An isoleucine on a strand near the N terminus gives this site a hydrophobic spot among many lysines and arginines. It belongs to the target, small ribosomal subunit protein uS17 from Marinomonas sp., and the binder is an antibody Fv. Nothing here has been assayed: every structure and every effect on binding is a model's prediction.

Target sequence: MAETKARIATGKVVSDKMDKTITVLVERTEKHPLYGKFIRRSTKLHAHDENNECQIGDLVKVVETRPYSKSKTWKLVQVVEKAAAV

Starting design: VH: QVQLQQSGPRLVRPSQTLSLTCAISGDSISSSNVGWSWIRQSPSRGLEWLGRTAYLYKFYNDYAVSVKSRITVNPDTSRNQFTLQLNSVTPEDTALYYCARAITTSETSTGEAMDYWGQGTLVTVSS VL: QSALTQPASVSGSPGQSITISCTGTSSNIGYYLLVNWYQQHPDKAPKVLLYEDSKRASGVSSRFSGSKSGNTASLTISGLQAEDQADYHCSSFDLNSNWVFGGGTKLTVL

Predicted complex (target, then binder):
Amino acid sequence: MAETKARIATGKVVSDKMDKTITVLVERTEKHPLYGKFIRRSTKLHAHDENNECQIGDLVKVVETRPYSKSKTWKLVQVVEKAAAV
Amino acid sequence: QVQLQQSGPRLVRPSQTLSLTCAISGDSISSSNVGWSWIRQSPSRGLEWLGRTAYLYKFYNDYAVSVKSRITVNPDTSRNQFTLQLNSVTPEDTALYYCARAITTSETSTGEAMDYWGQGTLVTVSS
Amino acid sequence: QSALTQPASVSGSPGQSITISCTGTSSNIGYYLLVNWYQQHPDKAPKVLLYEDSKRASGVSSRFSGSKSGNTASLTISGLQAEDQADYHCSSFDLNSNWVFGGGTKLTVL
Repeated sequence: MAETKARIATGKVVSDKMDKTITVLVERTEKHPLYGKFIRRSTKLHAHDENNECQIGDLVKVVETRPYSKSKTWKLVQVVEKAAAV
Repeated sequence: QVQLQQSGPRLVRPSQTLSLTCAISGDSISSSNVGWSWIRQSPSRGLEWLGRTAYLYKFYNDYAVSVKSRITVNPDTSRNQFTLQLNSVTPEDTALYYCARAITTSETSTGEAMDYWGQGTLVTVSS
Repeated sequence: QSALTQPASVSGSPGQSITISCTGTSSNIGYYLLVNWYQQHPDKAPKVLLYEDSKRASGVSSRFSGSKSGNTASLTISGLQAEDQADYHCSSFDLNSNWVFGGGTKLTVL
């Protein structure tokens, strides 16, 4: 039985206001267990961006930093797609 | 049942663009929790993941570092297919190319298993 | 050169158990990232056997099992049968280079 797994998530940066910290919105579609319709769910993750390379709107991949830690934190793995220039 | 049907030329000259198509039946290219990948296989390099297109809130692409400067994967929702374009090919790009569906088993855990594969297309890069 | 190291070949007799290793680094298997296993018969596309380290894909015999410890994942085939003769590939995500495969292992059933 696997006791520890590191998770990876892909989502959109919705905040980059704090130094070396981004907020990533991860969305998913689930089938509602009672009604059978597809619904959207979302989760916000706080991830470490060591080099401040992200901006709002970027699509990013993040990974859990300490899979065994009680404090679940995430870090930037890569910018998958840059937001369009404003 | 999901089926992936590949098409495209089997011979490409050096410096040209390798272009392959993967047609999807039994599923939609914009289905949630799946990705649409290209993998190649050669005796010297084994299996190599090249890249993927996937639909989240729009299509996004993710590529292997080794080919990132030369690769494009294009979804086509009207034809329910996706293409591989690999620019500036050399004989080292000679390989058996597969498309595959990558299915995510959890939205916050990456265990993308490639559960349906195309039939493979042997592409030779030669003068 | 593959990011995940597998033995080039393994052999066994019918009825035996064999184990195929897949050794990575702290940026993939050692970071507790999930491992998938594929079976590939000659002239066929790979077929997923195990996903998420040890979960069997639909229709896969319970003779196939997986485990993972440290930097190494293992595929074990018990009750070896002639049709198990194939190539076996592992894969994982790598933090530095994206999705990677092992070099593959040819299993010969004697």

Numbering is sequential along each chain. Binder residues are labelled heavy or light, and all others belong to the target. At the start, the isoleucine, Ile8, meets heavy CDR-H3, light Leu33 and light Phe93. CDR-H2 lies over Thr10, Lys12 and Leu59, while CDR-L1 covers Lys5 and Ala6. Each design is made from, and compared with, the best so far, called the reference.

## Design 1: heavy Tyr57Phe/Lys58Arg, light Leu34Tyr

Heavy Tyr57 rests on Lys12, heavy Lys58 forms a salt bridge with Glu81, and light Leu34 touches Lys5. Upon these changes, the complex is predicted to form more readily, and this design becomes the reference. Heavy Phe57 spreads across Lys12, Leu25 and Glu27. Heavy Arg58 trades the salt bridge for packing on Leu59 and hydrogen bonds to the backbone of Gly57 and Lys82, which suit its broad guanidinium group. Light Tyr34 stays on Lys5. No single change can be credited.

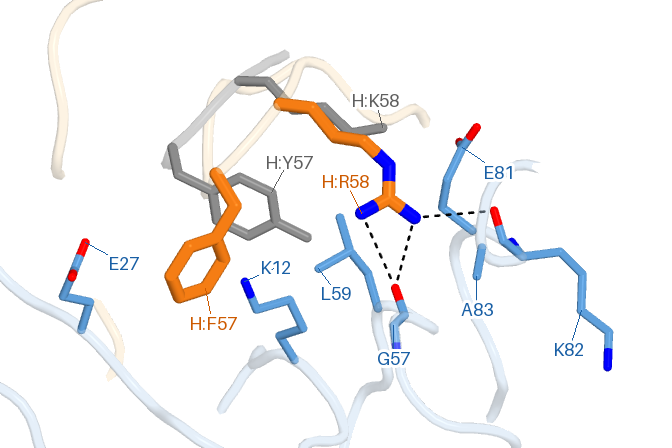
Heavy Tyr57Phe/Lys58Arg near Lys12, Glu27, Leu59 and Glu81, with old side chains gray, new ones orange and target residues blue. Throughout, dashed lines are the polar contacts of just the one model drawn; the text counts only contacts that most of the models share.

## Design 2: light Tyr34Leu

Light Tyr34, lying against Lys5, returns to leucine. Calculations indicate that this is neutral toward complex formation, so tyrosine stays. Leucine covers Lys5 too, suggesting that the preceding gain comes mainly from the heavy chain changes.

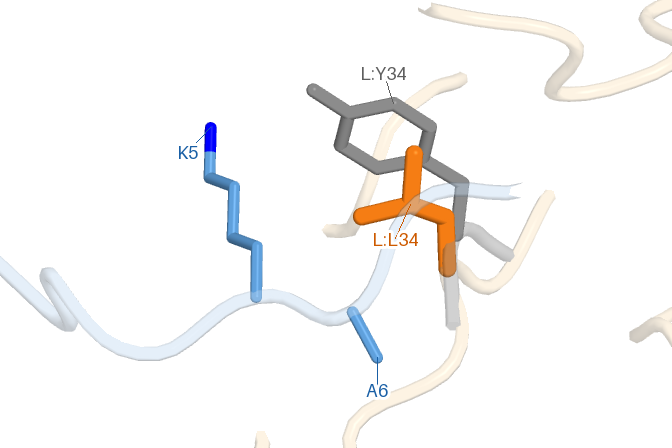
Light Tyr34Leu beside Lys5 and Ala6.

## Design 3: heavy Asn61Val/Ser109Leu/Thr110Val

Heavy Asn61 grazes Val80 and Glu81, heavy Ser109 hydrogen-bonds to the Ile8 backbone, and heavy Thr110 contacts Arg7 and Ile8. Following the changes, the modelled complex is about equally stable, and the reference stands. Heavy Leu109 reaches Ala9, Val26 and Trp74, heavy Val110 meets Ala9 and Thr10, and heavy Val61 remains peripheral. New nonpolar packing may simply offset lost hydrogen bonding.

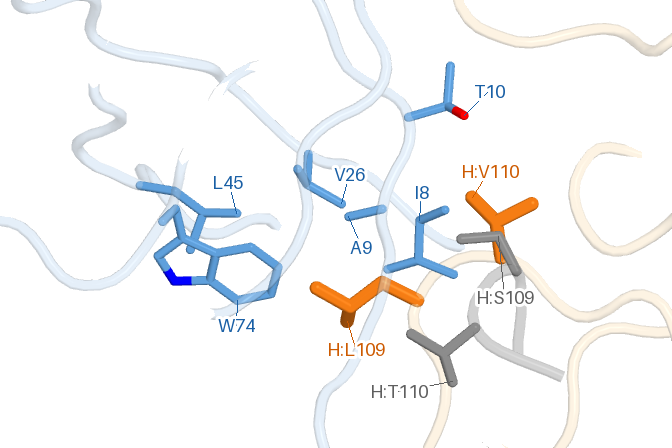
Heavy Ser109Leu/Thr110Val near Ala9, Thr10, Val26 and Trp74, with the old binder overlaid on the new pose.

## Design 4: heavy Ser106Leu

Heavy Ser106 sits against Val26. The predicted binding verdict for leucine is steady, and it is not kept. The larger side chain lies on Glu30 instead, apparently exchanging one modest contact for another.

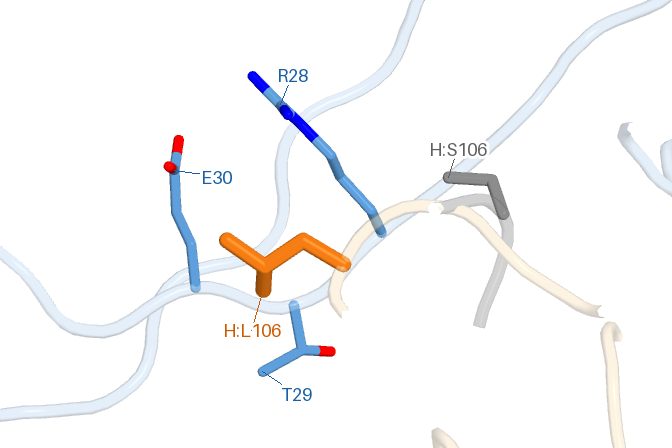
Heavy Ser106Leu near Arg28, Thr29 and Glu30, with the old binder overlaid on the new pose.

## Design 5: heavy Ser109Ile

This change removes the hydroxyl through which heavy Ser109 bonds to the Ile8 backbone. Compared with the reference, the binder shows essentially no change in predicted affinity, so serine remains. Isoleucine packs against Arg7, Ile8 and Trp74. As with leucine here, packing seems an even trade for the hydrogen bond.

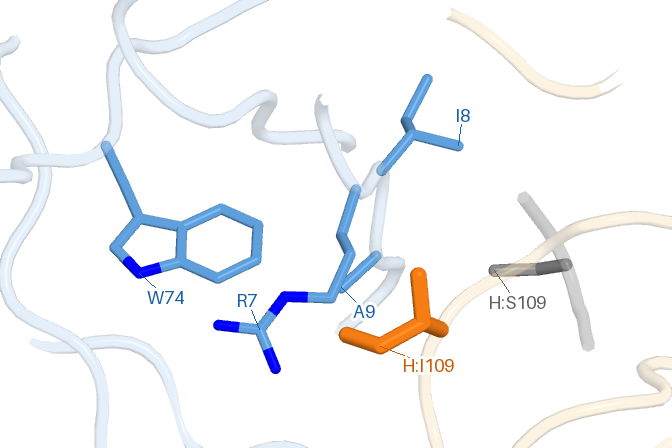
Heavy Ser109Ile near Arg7, Ile8 and Trp74, with the old binder overlaid on the new pose.

## Design 6: light Phe93Gly

Light Phe93 lies against Ile8, Lys61 and Val77. Upon its change to glycine, the complex is predicted to form far less readily, and the design is dropped. The model finds no reliable placement for the binder, so new contacts cannot be described. The ring probably anchors the interface by covering hydrophobic surface on several strands, although glycine may also loosen CDR-L3.

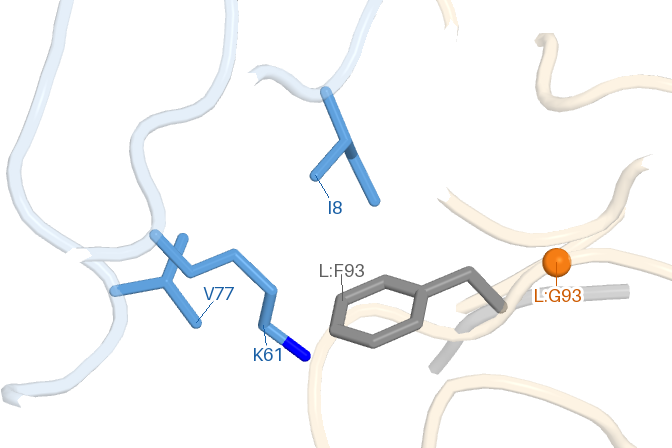
Light Phe93Gly with Ile8, Lys61 and Val77.

## Design 7: heavy Thr110Asp/Gly111His

Heavy Thr110 touches Arg7 and Ile8, while heavy Gly111 has no consistent partner. Calculations indicate that the pair of changes favors complex formation, and both enter the reference. Heavy Asp110 pairs its backbone with that of Ile8, packs on Ile8 and Ala9, and hydrogen-bonds to Thr10. Heavy His111 makes no lasting contact. An acid plausibly suits these basic surroundings, but this design cannot separate the two changes.

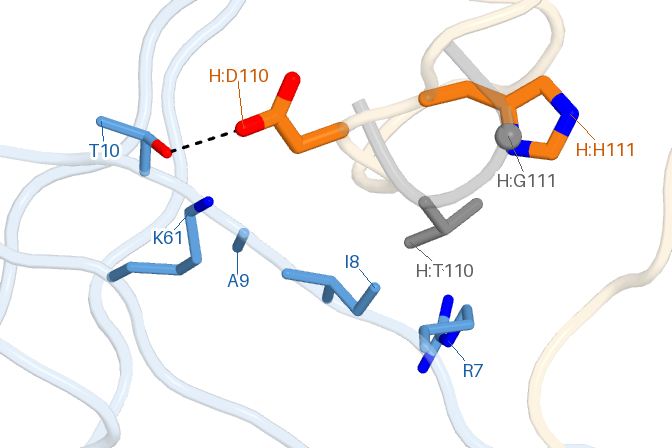
Heavy Thr110Asp/Gly111His near Arg7, Ile8, Thr10 and Lys61.

## Design 8: light Tyr32Trp/Leu95Tyr

Light Tyr32 covers Thr4, Lys5 and Pro67 and shares a backbone hydrogen bond with Ala6; light Leu95 rests on Val63. Following the changes, the modelled complex is less stable, and neither is kept. Light Trp32 preserves those contacts except Pro67, while light Tyr95 leaves Val63 for Val77. Either larger side chain may fit poorly.

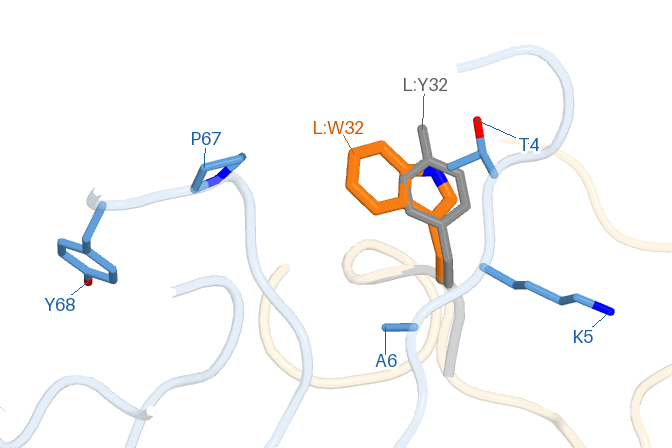
Light Tyr32Trp beside Thr4, Lys5, Ala6 and Pro67.

## Design 9: heavy Glu107Asp, light Leu33Gln/Phe93Thr

Heavy Glu107 lies on Arg28 near the like-charged Glu30, light Leu33 contacts Ala6 and Ile8, and light Phe93 spans Ile8, Lys61 and Val77. The predicted binding verdict is much worsened, and the reference holds. No dependable bound structure emerges. Losing the phenylalanine ring is a likely cause, given design 6, though the other changes may contribute.

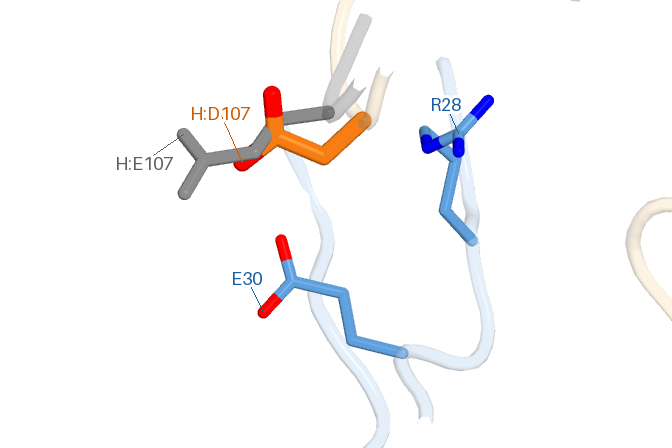
Heavy Glu107Asp with Arg28 and Glu30.

## Design 10: heavy Thr104Ser, light Tyr32Gly/Leu33Phe

Heavy Thr104 has no regular contact, light Tyr32 covers Thr4, Lys5 and Pro67, and light Leu33 touches Ala6 and Ile8. Compared with the reference, this binder shows about the same predicted affinity and is set aside. Light Gly32 retains the backbone bond to Ala6, light Phe33 adds Val63, and heavy Ser104 brushes Arg28. The tyrosine ring appears dispensable, unless the neighboring phenylalanine compensates.

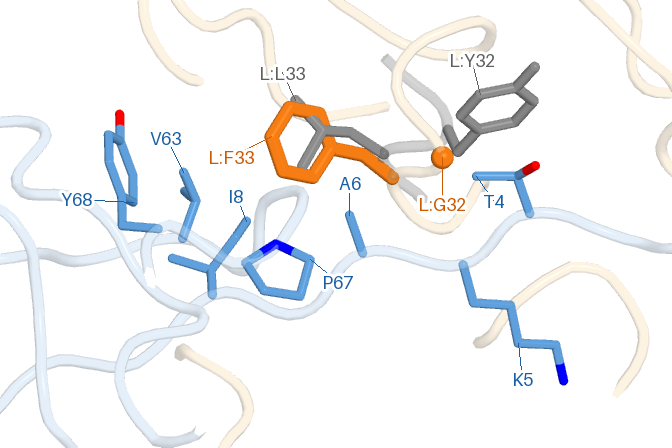
Light Tyr32Gly/Leu33Phe near Ala6, Ile8, Val63 and Pro67.

## Design 11: heavy Asp110Thr

Heavy Asp110, which runs along Ile8, Ala9 and Thr10, reverts while heavy His111 stays. Upon this change, the complex is predicted to form less readily, so aspartate is retained. Threonine still bonds to the Ile8 backbone and to Thr10, and these contacts hardly explain the loss. The aspartate itself evidently matters, probably through its negative charge.

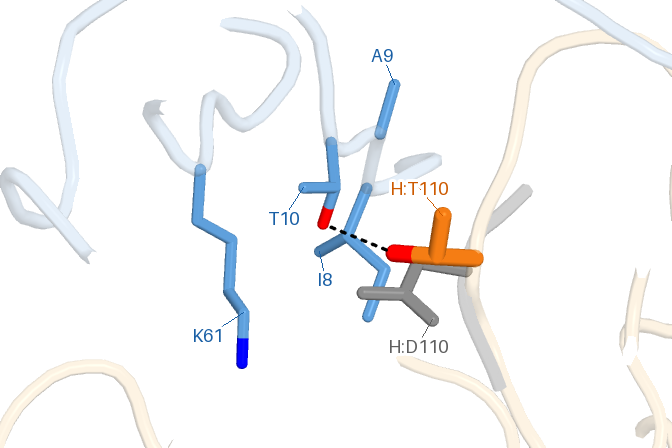
Heavy Asp110Thr with Ile8, Ala9, Thr10 and Lys61.

## Design 12: light Leu95Tyr/Asn98Gln

Light Leu95 contacts Val63, and light Asn98 hydrogen-bonds to Lys61. Calculations indicate that the changes disfavor complex formation, and they are discarded. Light Tyr95 moves to Lys75 and light Gln98 bonds to Gln78. Heavy Asp62 loses its salt bridge with Lys61, and light Phe93 loses Val77, suggesting that the longer side chains disturb their neighbors.

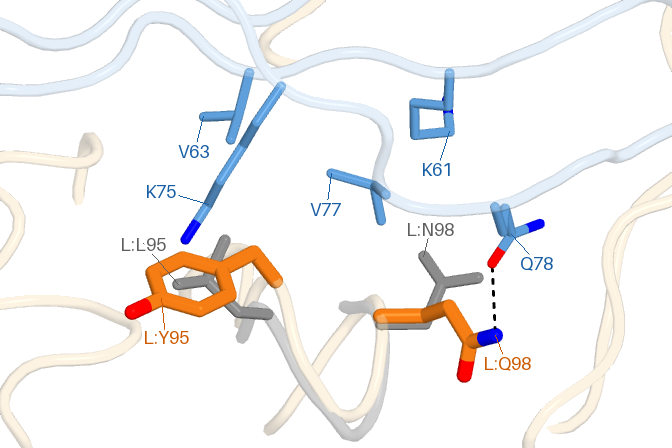
Light Leu95Tyr/Asn98Gln among Lys61, Val63, Lys75 and Gln78.

## Design 13: heavy Arg58Asn/Asn61Tyr

Heavy Arg58 lies on Leu59 and bonds to the backbone of Gly57 and Lys82; heavy Asn61 skims Val80 and Glu81. Following the changes, the modelled complex is less stable, and the reference is unchanged. Heavy Asn58 only grazes Glu81, and heavy Tyr61 remains marginal. Asparagine is probably too short to replace arginine, although its effect is not isolated.

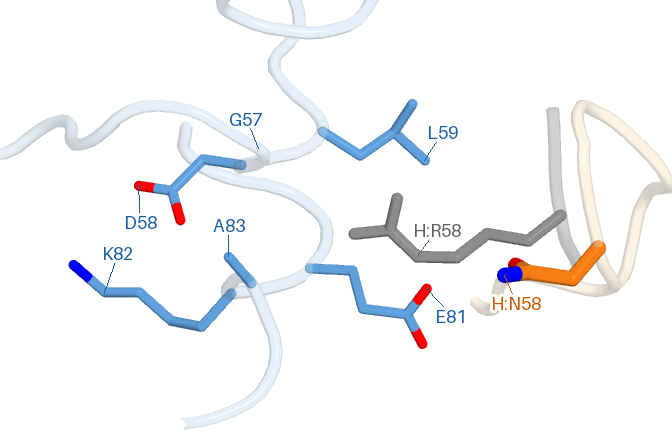
Heavy Arg58Asn near Gly57, Leu59, Glu81 and Lys82.

## Design 14: light Tyr32Gly

The ring of light Tyr32, lying on Thr4, Lys5 and Pro67, is now removed with no accompanying change. The predicted binding verdict is slightly improved, and this design becomes the reference. Glycine keeps only the backbone hydrogen bond with Ala6, so the main chain seems to be what counts here. The contacts do not explain the small gain.

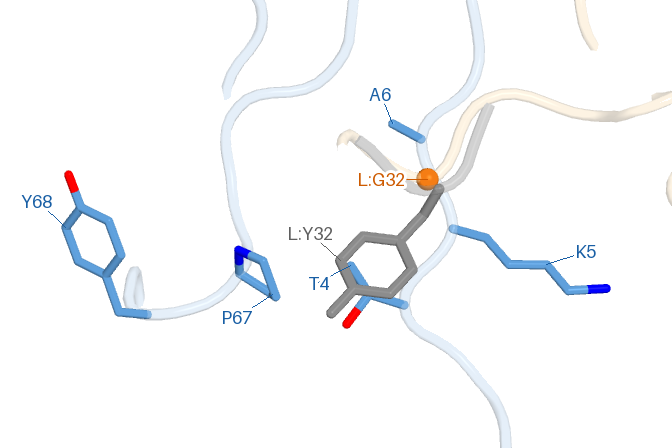
Light Tyr32Gly beside Thr4, Lys5, Ala6 and Pro67.

## Design 15: heavy Leu56Asn, light Tyr34Trp

Heavy Leu56 packs against Thr10, and light Tyr34 against Lys5. Compared with the reference, the changed binder shows a loss of predicted affinity and is not carried forward. Heavy Asn56 bonds to the Thr10 backbone, while light Trp34 scarcely reaches Lys5. The new hydrogen bond may not repay the packing lost at both positions.

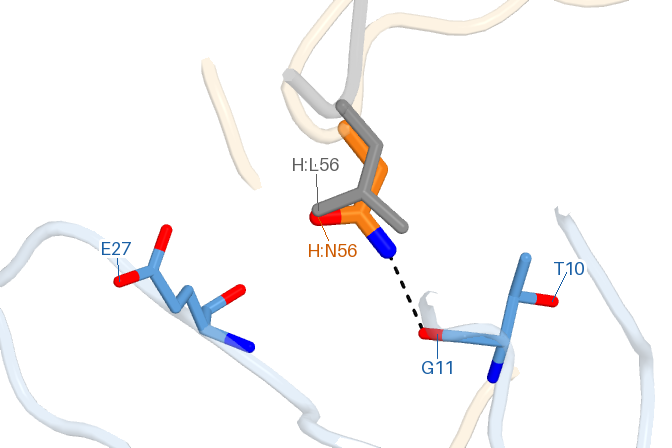
Heavy Leu56Asn near Thr10, Gly11 and Glu27.

## Design 16: light Tyr34Gln/Leu95Trp

Light Tyr34 rests on Lys5, and light Leu95 on Val63. Upon these changes, the complex is predicted to form less readily, so both are rejected. Light Gln34 has little contact with Lys5, and light Trp95 shifts to Val77, which light Phe93 no longer touches. Again a large ring at light position 95 abandons Val63, a plausible cost alongside the weaker cover of Lys5.

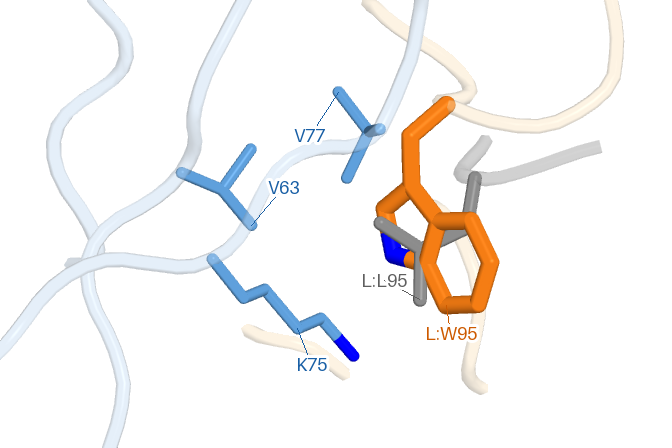
Light Leu95Trp with Val63, Lys75 and Val77.

## Design 17: heavy Asn33His/Arg58Trp/Thr108Asp

Heavy Asn33 contacts Arg28 and the Thr29 backbone, heavy Arg58 engages Gly57, Leu59 and Lys82, and heavy Thr108 touches Arg7 and Ile8. Calculations indicate that the combination is roughly neutral, and the reference stays. Heavy Trp58 covers Lys12 and Leu59 and bonds to Glu81, heavy Asp108 forms a salt bridge with Arg7, and heavy His33 merely brushes Thr29. Gains and losses may cancel.

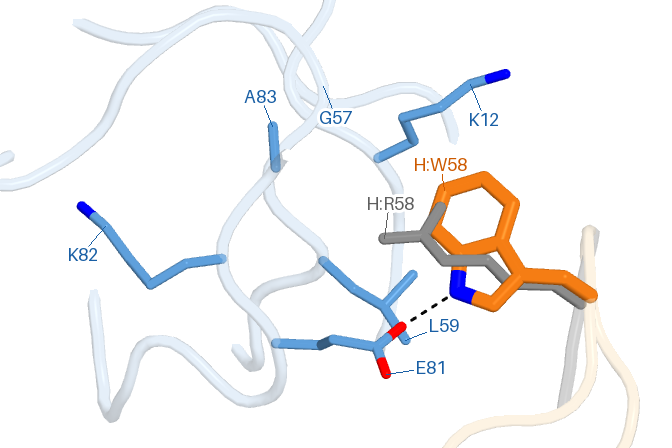
Heavy Arg58Trp near Lys12, Leu59 and Glu81.

## Design 18: heavy Phe57Tyr/Thr108Ser

Heavy Phe57 spans Lys12, Leu25 and Glu27, and heavy Thr108 lies on Arg7 and Ile8. Following the changes, the modelled complex is about equally stable, and neither is adopted. Heavy Tyr57 gives up Leu25 but hydrogen-bonds to Glu27, while heavy Ser108 makes only glancing contacts. Either ring seems acceptable, hinting that heavy Arg58 matters more in design 1.

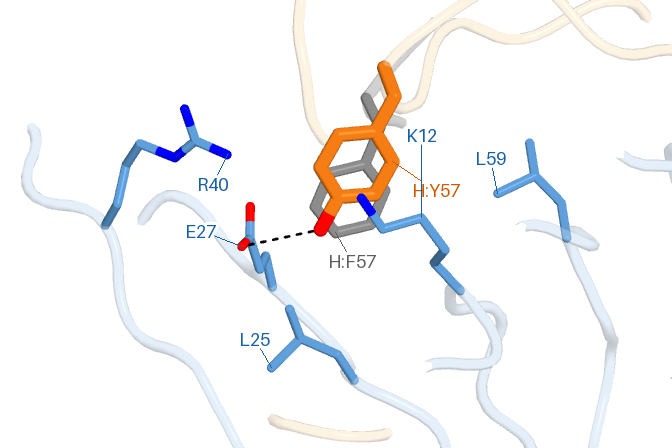
Heavy Phe57Tyr beside Lys12, Leu25 and Glu27.

## What the target wants

Design 14 is the best overall, carrying heavy Tyr57Phe/Lys58Arg/Thr110Asp/Gly111His and light Tyr32Gly/Leu34Tyr. It is predicted to bind far better than the starting design, with moderate confidence in the modelled interface.

Final design: VH: QVQLQQSGPRLVRPSQTLSLTCAISGDSISSSNVGWSWIRQSPSRGLEWLGRTAYLFRFYNDYAVSVKSRITVNPDTSRNQFTLQLNSVTPEDTALYYCARAITTSETSDHEAMDYWGQGTLVTVSS VL: QSALTQPASVSGSPGQSITISCTGTSSNIGYGLYVNWYQQHPDKAPKVLLYEDSKRASGVSSRFSGSKSGNTASLTISGLQAEDQADYHCSSFDLNSNWVFGGGTKLTVL

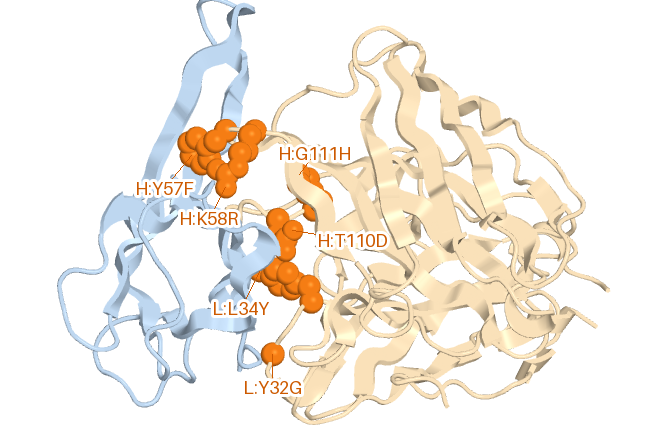
The whole final complex, with the target pale blue, the binder pale orange and side chains that differ from the start as orange spheres.

The predictions favor a hydrophobic center with acidic partners nearby. Light Phe93 supplies a ring against Ile8, Lys61 and Val77, and light Leu95 a compact contact with Val63. Heavy position 110 favors aspartate over threonine; in the final model it packs on Ile8 and Ala9 and joins heavy Asp62 in pairing with Lys61.

Around this center, the predictions favor an aromatic ring at heavy 57 and a side chain at heavy 58 that covers Leu59 while donating hydrogen bonds, as arginine does. Light 34 can cover Lys5 with leucine or tyrosine, and light 32 appears to need only its backbone bond to Ala6.

The main thing to avoid is loss of the light Phe93 ring. Every design with a large aromatic at light 95 also fares worse, as do those with asparagine at heavy 56 or 58, although these changes always come with another. Extra hydrophobic bulk at heavy 106 or 109 brings new contacts but no predicted gain in binding.